The starting design is an antibody Fv directed at PTS sugar transporter subunit IIA from Lactobacillales, possibly a single domain of that protein.

Target: MEILITSHGGLCTGILESYEMLAGQPVGITALPLNQTDTGEYQQRLSQIMETKHEDGLLILCDIVAGTPYNESFKGFLRYPDDIRVVSGLNLAMLLEAGLALNSVSNLEDLANLAQAAAIASVVQPDTNETEGEDTEIDF

Starting design: VH: EVQLVESGGGLIQPGGSLRLSCAASGLTSNWLYMSWVRQAPGKGLEWVSVLNFDGNTKYAGSVKGRFTISRDNSKNTLYLQMNSLRAEDTAVYYCARNTVLGAFAVWGQGTTVTVSS VL: DIQMTQSPSSLSASVGDRVTITCRASQSIRVILNWYQQKPGKAPKLLIYAASILLSGVPSRFSGSGSGTDFTLTISSLQPEDFATYYCQQGRYLRGYTFGPGTKVDIK

Modelled complex:
Amino acid sequence: MEILITSHGGLCTGILESYEMLAGQPVGITALPLNQTDTGEYQQRLSQIMETKHEDGLLILCDIVAGTPYNESFKGFLRYPDDIRVVSGLNLAMLLEAGLALNSVSNLEDLANLAQAAAIASVVQPDTNETEGEDTEIDF
Amino acid sequence: EVQLVESGGGLIQPGGSLRLSCAASGLTSNWLYMSWVRQAPGKGLEWVSVLNFDGNTKYAGSVKGRFTISRDNSKNTLYLQMNSLRAEDTAVYYCARNTVLGAFAVWGQGTTVTVSS
Amino acid sequence: DIQMTQSPSSLSASVGDRVTITCRASQSIRVILNWYQQKPGKAPKLLIYAASILLSGVPSRFSGSGSGTDFTLTISSLQPEDFATYYCQQGRYLRGYTFGPGTKVDIK
């Protein structure tokens, strides 16, 4: 299985840099940004990636639902429904969890569900109970 | 394939100190989170401490102020310095790699610490 | 701290039985709940991520469900190799991790 991350502009390339900082070499992970003026070239490159990589399972992580990266990836899912999965809401936690689990999770649907769960779980607001109960040496 | 091997366990008197080591091998990526988890004889699992990717730490209340988690990245080794040991610290100590979701996906085989007067 | 409870503390069942183990958190943990199997003398083994996601190599007779505070682990048809103790664990980093007390499953 492999992971493609794709976004409007350089969001996915920035997330990949952060992934490398925390998790090391992004084996099996490719980034494809959409430039504002290259939609046709983007479509060709995305299509080529899906055609060459779908056979072993391809998880596509997109920035937002209903944008061009999502919609074009969804077309690939419709063409190869057993080989491609699409998850929106790309964030660093999503990529960290999915990227490190590539060899631990054997089916694509579970990898997609894991990515979604990690993304949702990582979004928190702190409250006073968490800070009061936390044993940290951080100086506030 | 990631493998974790703990060492440094043994028999110690109350009030004594031990340093546990956890050597990591087969890692193709950096450590995100590493934890120590212990299990007293006939008892359940108890999380002890975690060290994150930036070196920040958290401790269970039962060991706070007595135990220190640390790492040496050049040796791919995690440590647990245990001071002021008590009988209730008697356990098998596991090191484990945990994920963003707090799941302990990789475990060592454990090292036994016995604190006995 | 988030307290975790499990029910039952132990059970005995026959091969082929459906077994259900429940886990309750003292406050919402959304889906950040993991399940482990531990056999005597062995390290624990992660079975289920994030309430419901089976790891590679885990038999399909295992399933997990729940969100918020109430969670279940189900073994649809118990096998002899499922003799073990099962732990739930909440994974919210900011609250520190907590395991449930465990459920021992004995097979006759």

Numbering is sequential along each chain. All structures and binding effects are computed, not measured, and may be mistaken.

Heavy-chain CDR-H3 hydrogen-bonds to target E97, with its L101 also packing against target A117 and A118. Heavy-chain L32 covers target L22, L96 and L100. The light chain lies along target D110 to A121 and reaches the loop at target S104. Each design is built on and compared with the reference, the best sequence so far.

## Design 1

With N to K at heavy-chain position 30 and R to Y at light-chain position 30, predicted recognition of the target is better. The asparagine only rests on target A23, whereas the longer lysine also packs on L22 and hydrogen-bonds to the M21 backbone. The tyrosine trades arginine's hydrogen bonds to the target I120 and V123 backbone for packing on I120. Either substitution could be responsible, and this design becomes the reference.

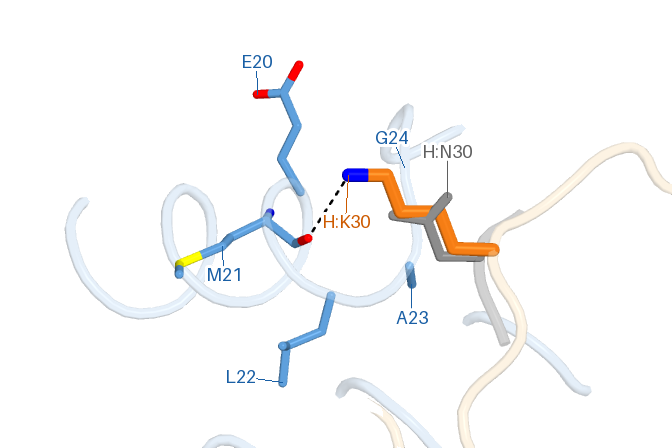
Heavy-chain N to K at position 30 beside target E20 to G24, with the old side chain gray, the new one orange and the target blue. The close-ups each come from a single predicted structure, whose polar contacts are dashed; the text counts only contacts that most of the models share.

## Design 2

The sequence containing Y to V at light-chain position 30 and L to Q at light-chain position 55 is predicted to bind about as tightly. Valine still packs on target I120, so a ring may be unnecessary there. Glutamine gives up only a marginal contact with target S104. The pose shifts, as heavy-chain L32 loses its packing and heavy-chain residues 29 to 31 gain contacts. The reference stands.

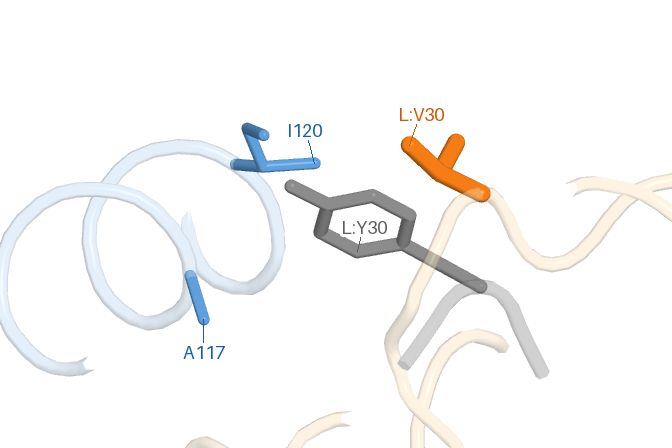
Light-chain Y to V at position 30, with target A117 and I120.

## Design 3

With L to I at heavy-chain position 32 and L to G at heavy-chain position 101, the binder is expected to bind far less tightly. No reliable placement on the target emerges. In the reference, L32 covers target L22, L96 and L100, and L101 covers target E97, L114, A117 and A118. Glycine removes a side chain and isoleucine reshapes one, plausibly disrupting both patches. Neither is kept.

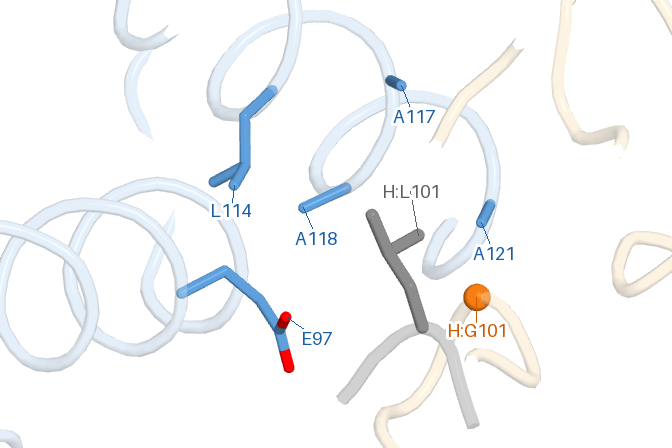
Heavy-chain L to G at position 101, with target E97, L114, A117, A118 and A121.

## Design 4

Our model suggests that K to N at heavy-chain position 30 with L to Q at light-chain position 94 hardly affects recognition. Asparagine loses target A23 but here retains the M21 hydrogen bond and L22 packing, which may suffice. Light-chain residue 94 moves from target D139 to E130. The reference is unchanged.

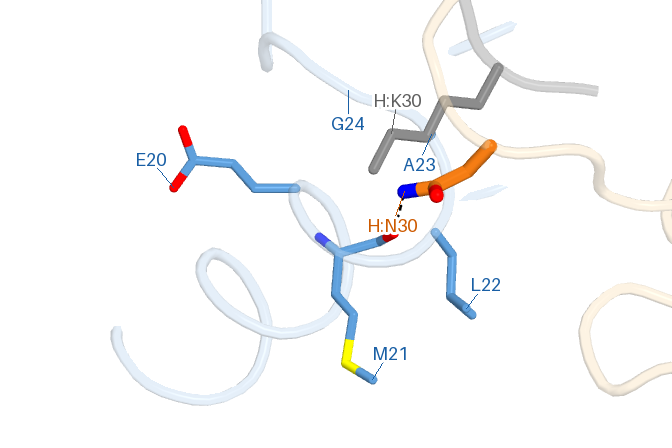
Heavy-chain K to N at position 30, with target E20 to G24.

## Design 5

In the variant with L to I at heavy-chain position 32 and L to P at heavy-chain position 101, predicted recognition is far poorer. Again the binding geometry is uncertain. Proline shortens the side chain facing target A117 and A118, removes the backbone NH and constrains the loop. Because design 3 also carries I32, the loss cannot be assigned to position 101 alone. Both substitutions are dropped.

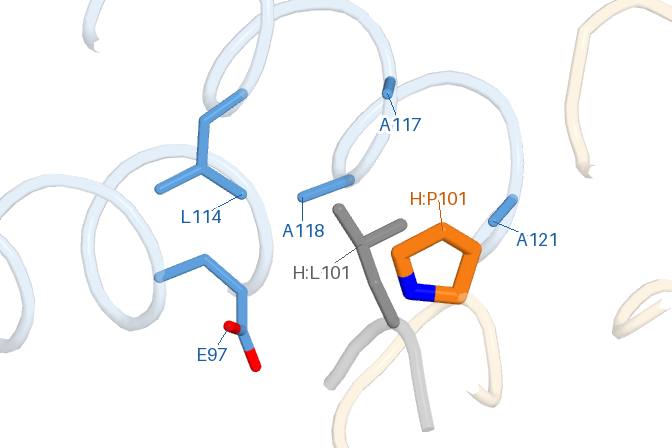
Heavy-chain L to P at position 101, with target E97, L114, A117, A118 and A121.

## Design 6

The sequence containing A to L at heavy-chain position 105 and S to N at light-chain position 56 is predicted to bind more tightly. Asparagine preserves serine's backbone hydrogen bond with target S104, adds hydrogen bonds to S104 and S106, and packs on S104 and V105. Its amide, both donor and acceptor, seems well suited to this polar loop. Leucine, replacing an alanine with no steady contact, only grazes target S104, although it may contribute. Both enter the reference.

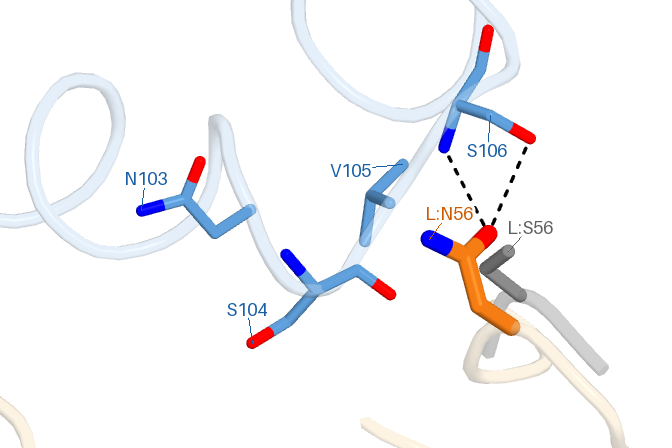
Light-chain S to N at position 56, with target N103 to S106.

## Design 7

With L to M at heavy-chain position 32 and Y to W at light-chain position 30, the binder is expected to bind less tightly. Methionine keeps target L96 and L100 and adds A23, while tryptophan covers target A117 and I120 as tyrosine does. The pose shifts, perhaps to accommodate the altered shapes, but the contacts do not explain the decline. The reference stands.

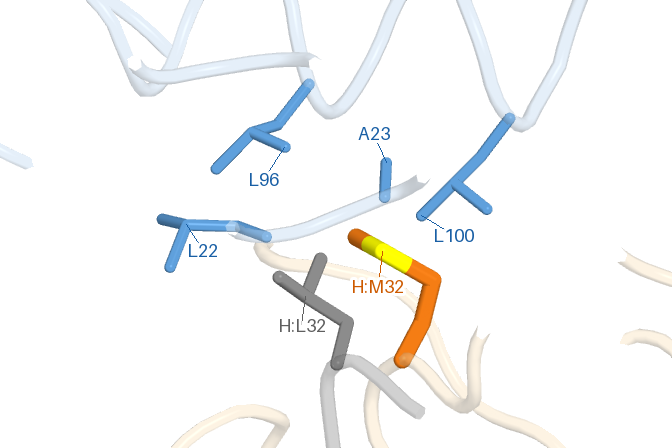
Heavy-chain L to M at position 32, with target L22, A23, L96 and L100.

## Design 8

Our model suggests that N to G at heavy-chain position 98 with I to M at light-chain position 32 enhances recognition. Glycine lightly touches target L100, where asparagine has no steady contact, and methionine packs on target A121 as isoleucine does. The contacts change too little to explain the gain, though a more pliable CDR-H3 or a closer fit of the unbranched methionine is conceivable. This design becomes the reference.

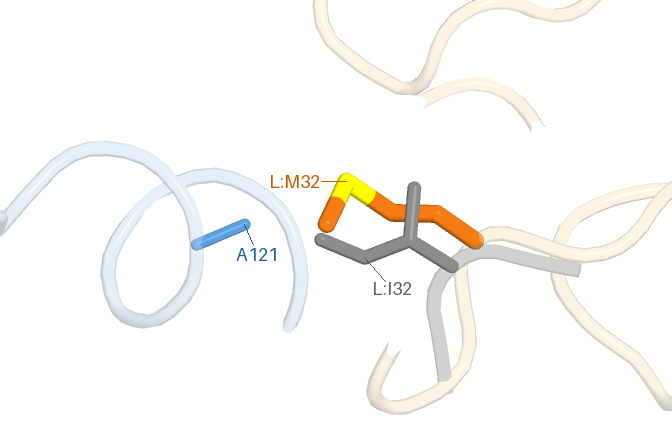
Light-chain I to M at position 32, with target A121.

## Design 9

In the variant with I to V at light-chain position 29 and S to N at light-chain position 52, predicted recognition is essentially intact. Neither position engages the target steadily before or after, which probably explains the tolerance. Neither substitution is retained.

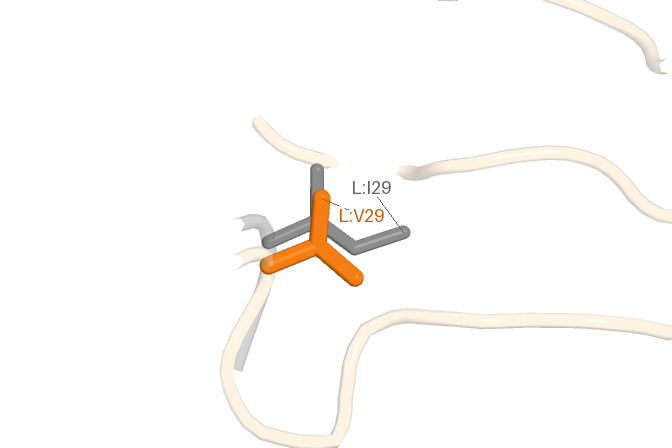
Light-chain I to V at position 29, with no target residue near enough to draw.

## Design 10

The sequence containing I to V at light-chain position 29 and R to S at light-chain position 95 is predicted to bind with similar tightness. R95 forms a salt bridge with target E130 in design 1, but has no lasting contact in the current reference. Serine and valine make none either, so the charge appears dispensable. The reference is unchanged.

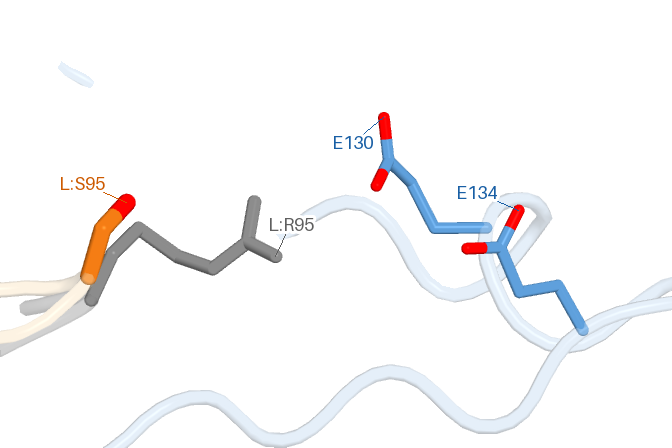
Light-chain R to S at position 95, with target E130 and E134.

## Design 11

With V to R at heavy-chain position 100 and Q to W at light-chain position 27, the binder is expected to bind less tightly. Arginine keeps valine's backbone hydrogen bond to target E97 but loses its packing on L96, as does heavy-chain L32. A long, charged side chain probably suits this hydrophobic spot poorly. Tryptophan merely brushes target E130, and new heavy-chain packing on target F140 does not appear to compensate. Both are dropped.

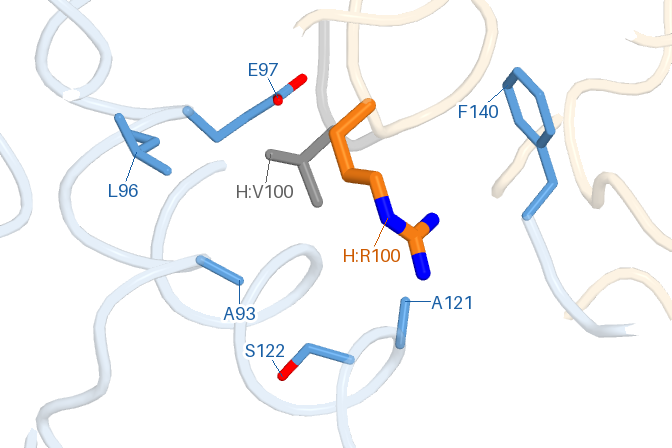
Heavy-chain V to R at position 100, with target A93, L96, E97, A121, S122 and F140.

## Design 12

Our model suggests that L to I at heavy-chain position 101 with N to Y at light-chain position 56 hinders recognition. Isoleucine holds target E97 and A118 but loses A117. Tyrosine retains the packing and the backbone bond with target S104, yet lacks asparagine's hydrogen bonds to N103 and S106. Light-chain Y49 also loses target E97. Any of these losses could matter, and the reference stands.

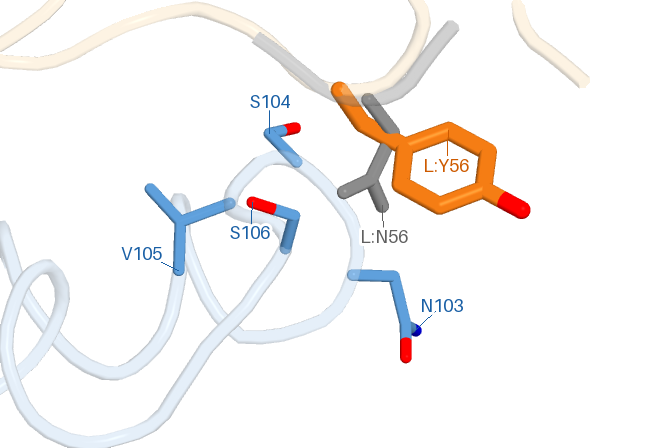
Light-chain N to Y at position 56, with target N103 to S106.

## Design 13

In the variant with K to N at heavy-chain position 30 and N to S at light-chain position 56, both reversions, predicted recognition is poorer. N30 packs on target L22 and A23 but loses G24 and the hydrogen bonds to M21 and A23. S56 still bonds to the target S104 and S106 backbone, but loses the packing and the bonds to N103 and the S106 side chain. Design 4 tolerates N30, which points tentatively to position 56, although the M21 bond survives in that design. Neither is kept.

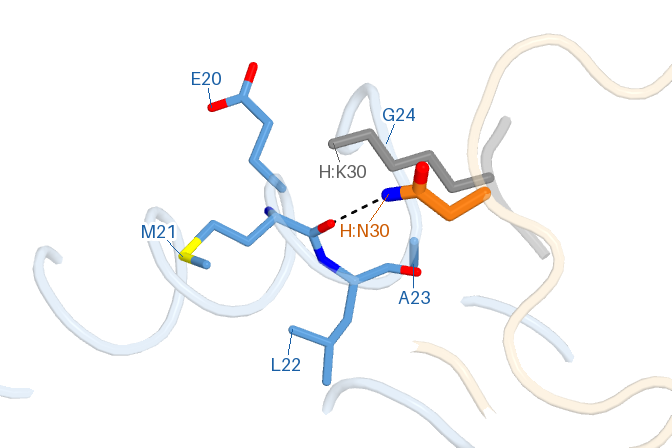
Heavy-chain K to N at position 30, with target E20 to G24.

## Design 14

The sequence containing T to Q at heavy-chain position 57 and I to L at light-chain position 53 is predicted to bind more loosely. Glutamine loses a faint contact with target D139, and leucine packs on target D110 and L114 just as isoleucine does. These contacts offer no clear explanation. The reference is unchanged.

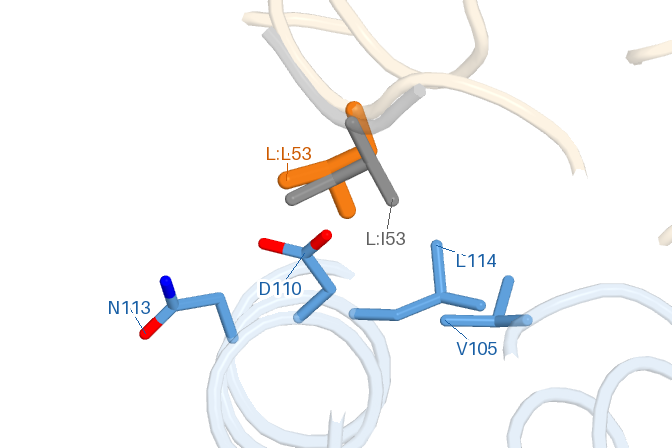
Light-chain I to L at position 53, with target V105, D110, N113 and L114.

## Design 15

With Y to S at heavy-chain position 59 and L to G at light-chain position 54, the binder is expected to bind about as tightly. Position 59 stays off the interface, and position 54 skims target V105 and D110 with either residue. Both side chains seem to contribute little, and the reference stands.

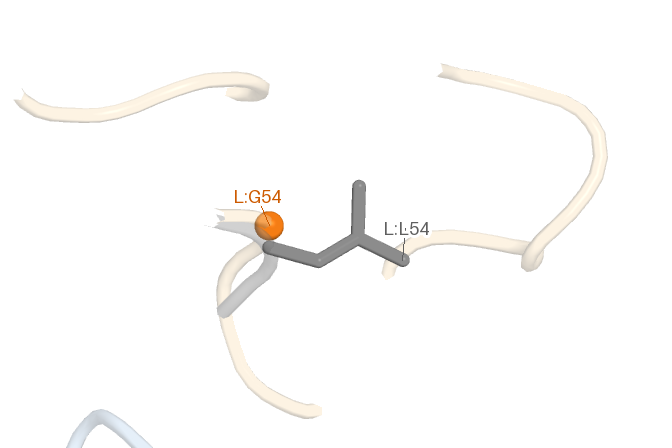
Light-chain L to G at position 54, with no target residue near enough to draw.

## Design 16

Our model suggests that S to T at heavy-chain position 29 with R to S at light-chain position 95 has little effect on recognition. Threonine, like serine, only grazes target A23, and position 95 again makes no steady contact. Neither is retained.

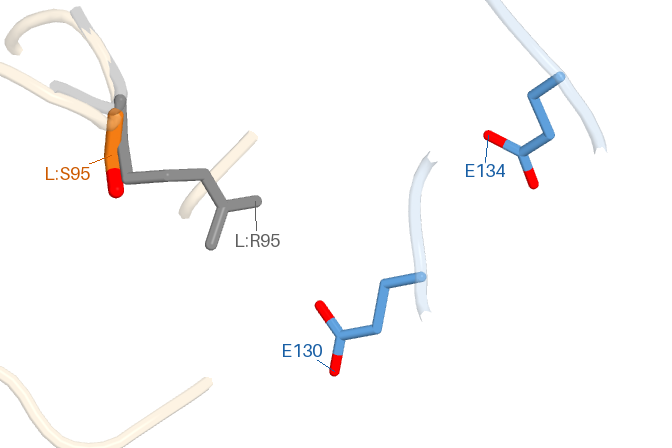
Light-chain R to S at position 95, with target E130 and E134.

## Final design and target preferences

Design 8 is the best overall, with a confidently modelled interface and far better predicted binding than the start. It carries heavy-chain K30, G98 and L105 and light-chain Y30, M32 and N56.

Final design: VH: EVQLVESGGGLIQPGGSLRLSCAASGLTSKWLYMSWVRQAPGKGLEWVSVLNFDGNTKYAGSVKGRFTISRDNSKNTLYLQMNSLRAEDTAVYYCARGTVLGAFLVWGQGTTVTVSS VL: DIQMTQSPSSLSASVGDRVTITCRASQSIYVMLNWYQQKPGKAPKLLIYAASILLNGVPSRFSGSGSGTDFTLTISSLQPEDFATYYCQQGRYLRGYTFGPGTKVDIK

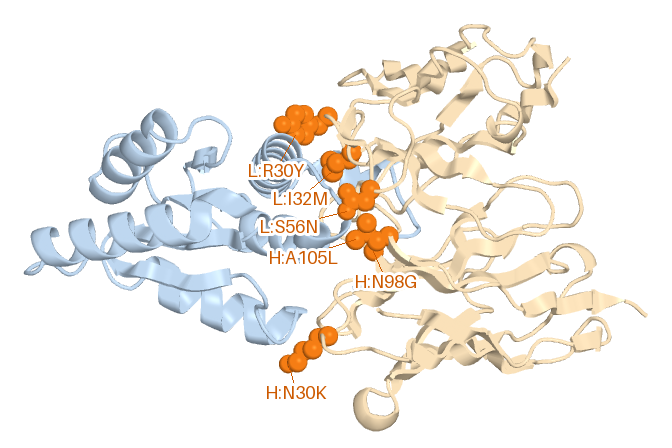
The final complex, with the target pale blue, the binder pale orange and side chains differing from the start as orange spheres.

The predictions favor a hydrophobic center around hydrogen bonds to target E97, supplied by heavy-chain residues 99 to 101 and light-chain Y49. They favor leucine at heavy-chain 32 and a compact aliphatic residue at heavy-chain 100 over target L96 and L100, with leucine at heavy-chain 101 against target A117 and A118. Along target D110 to A121, light-chain I53, Y30 and M32 provide further packing. At the edges, the favored residues hydrogen-bond to the target backbone: lysine at heavy-chain 30 near M21, and asparagine at light-chain 56 beside N103 to S106.

The predictions disfavor designs that replace either central leucine, put arginine at heavy-chain 100 or give up light-chain N56, and even swaps between leucine and isoleucine warrant caution. Contacts with the target's acidic tail appear to offer little. Since every substitution comes paired with another, these individual preferences remain inferences.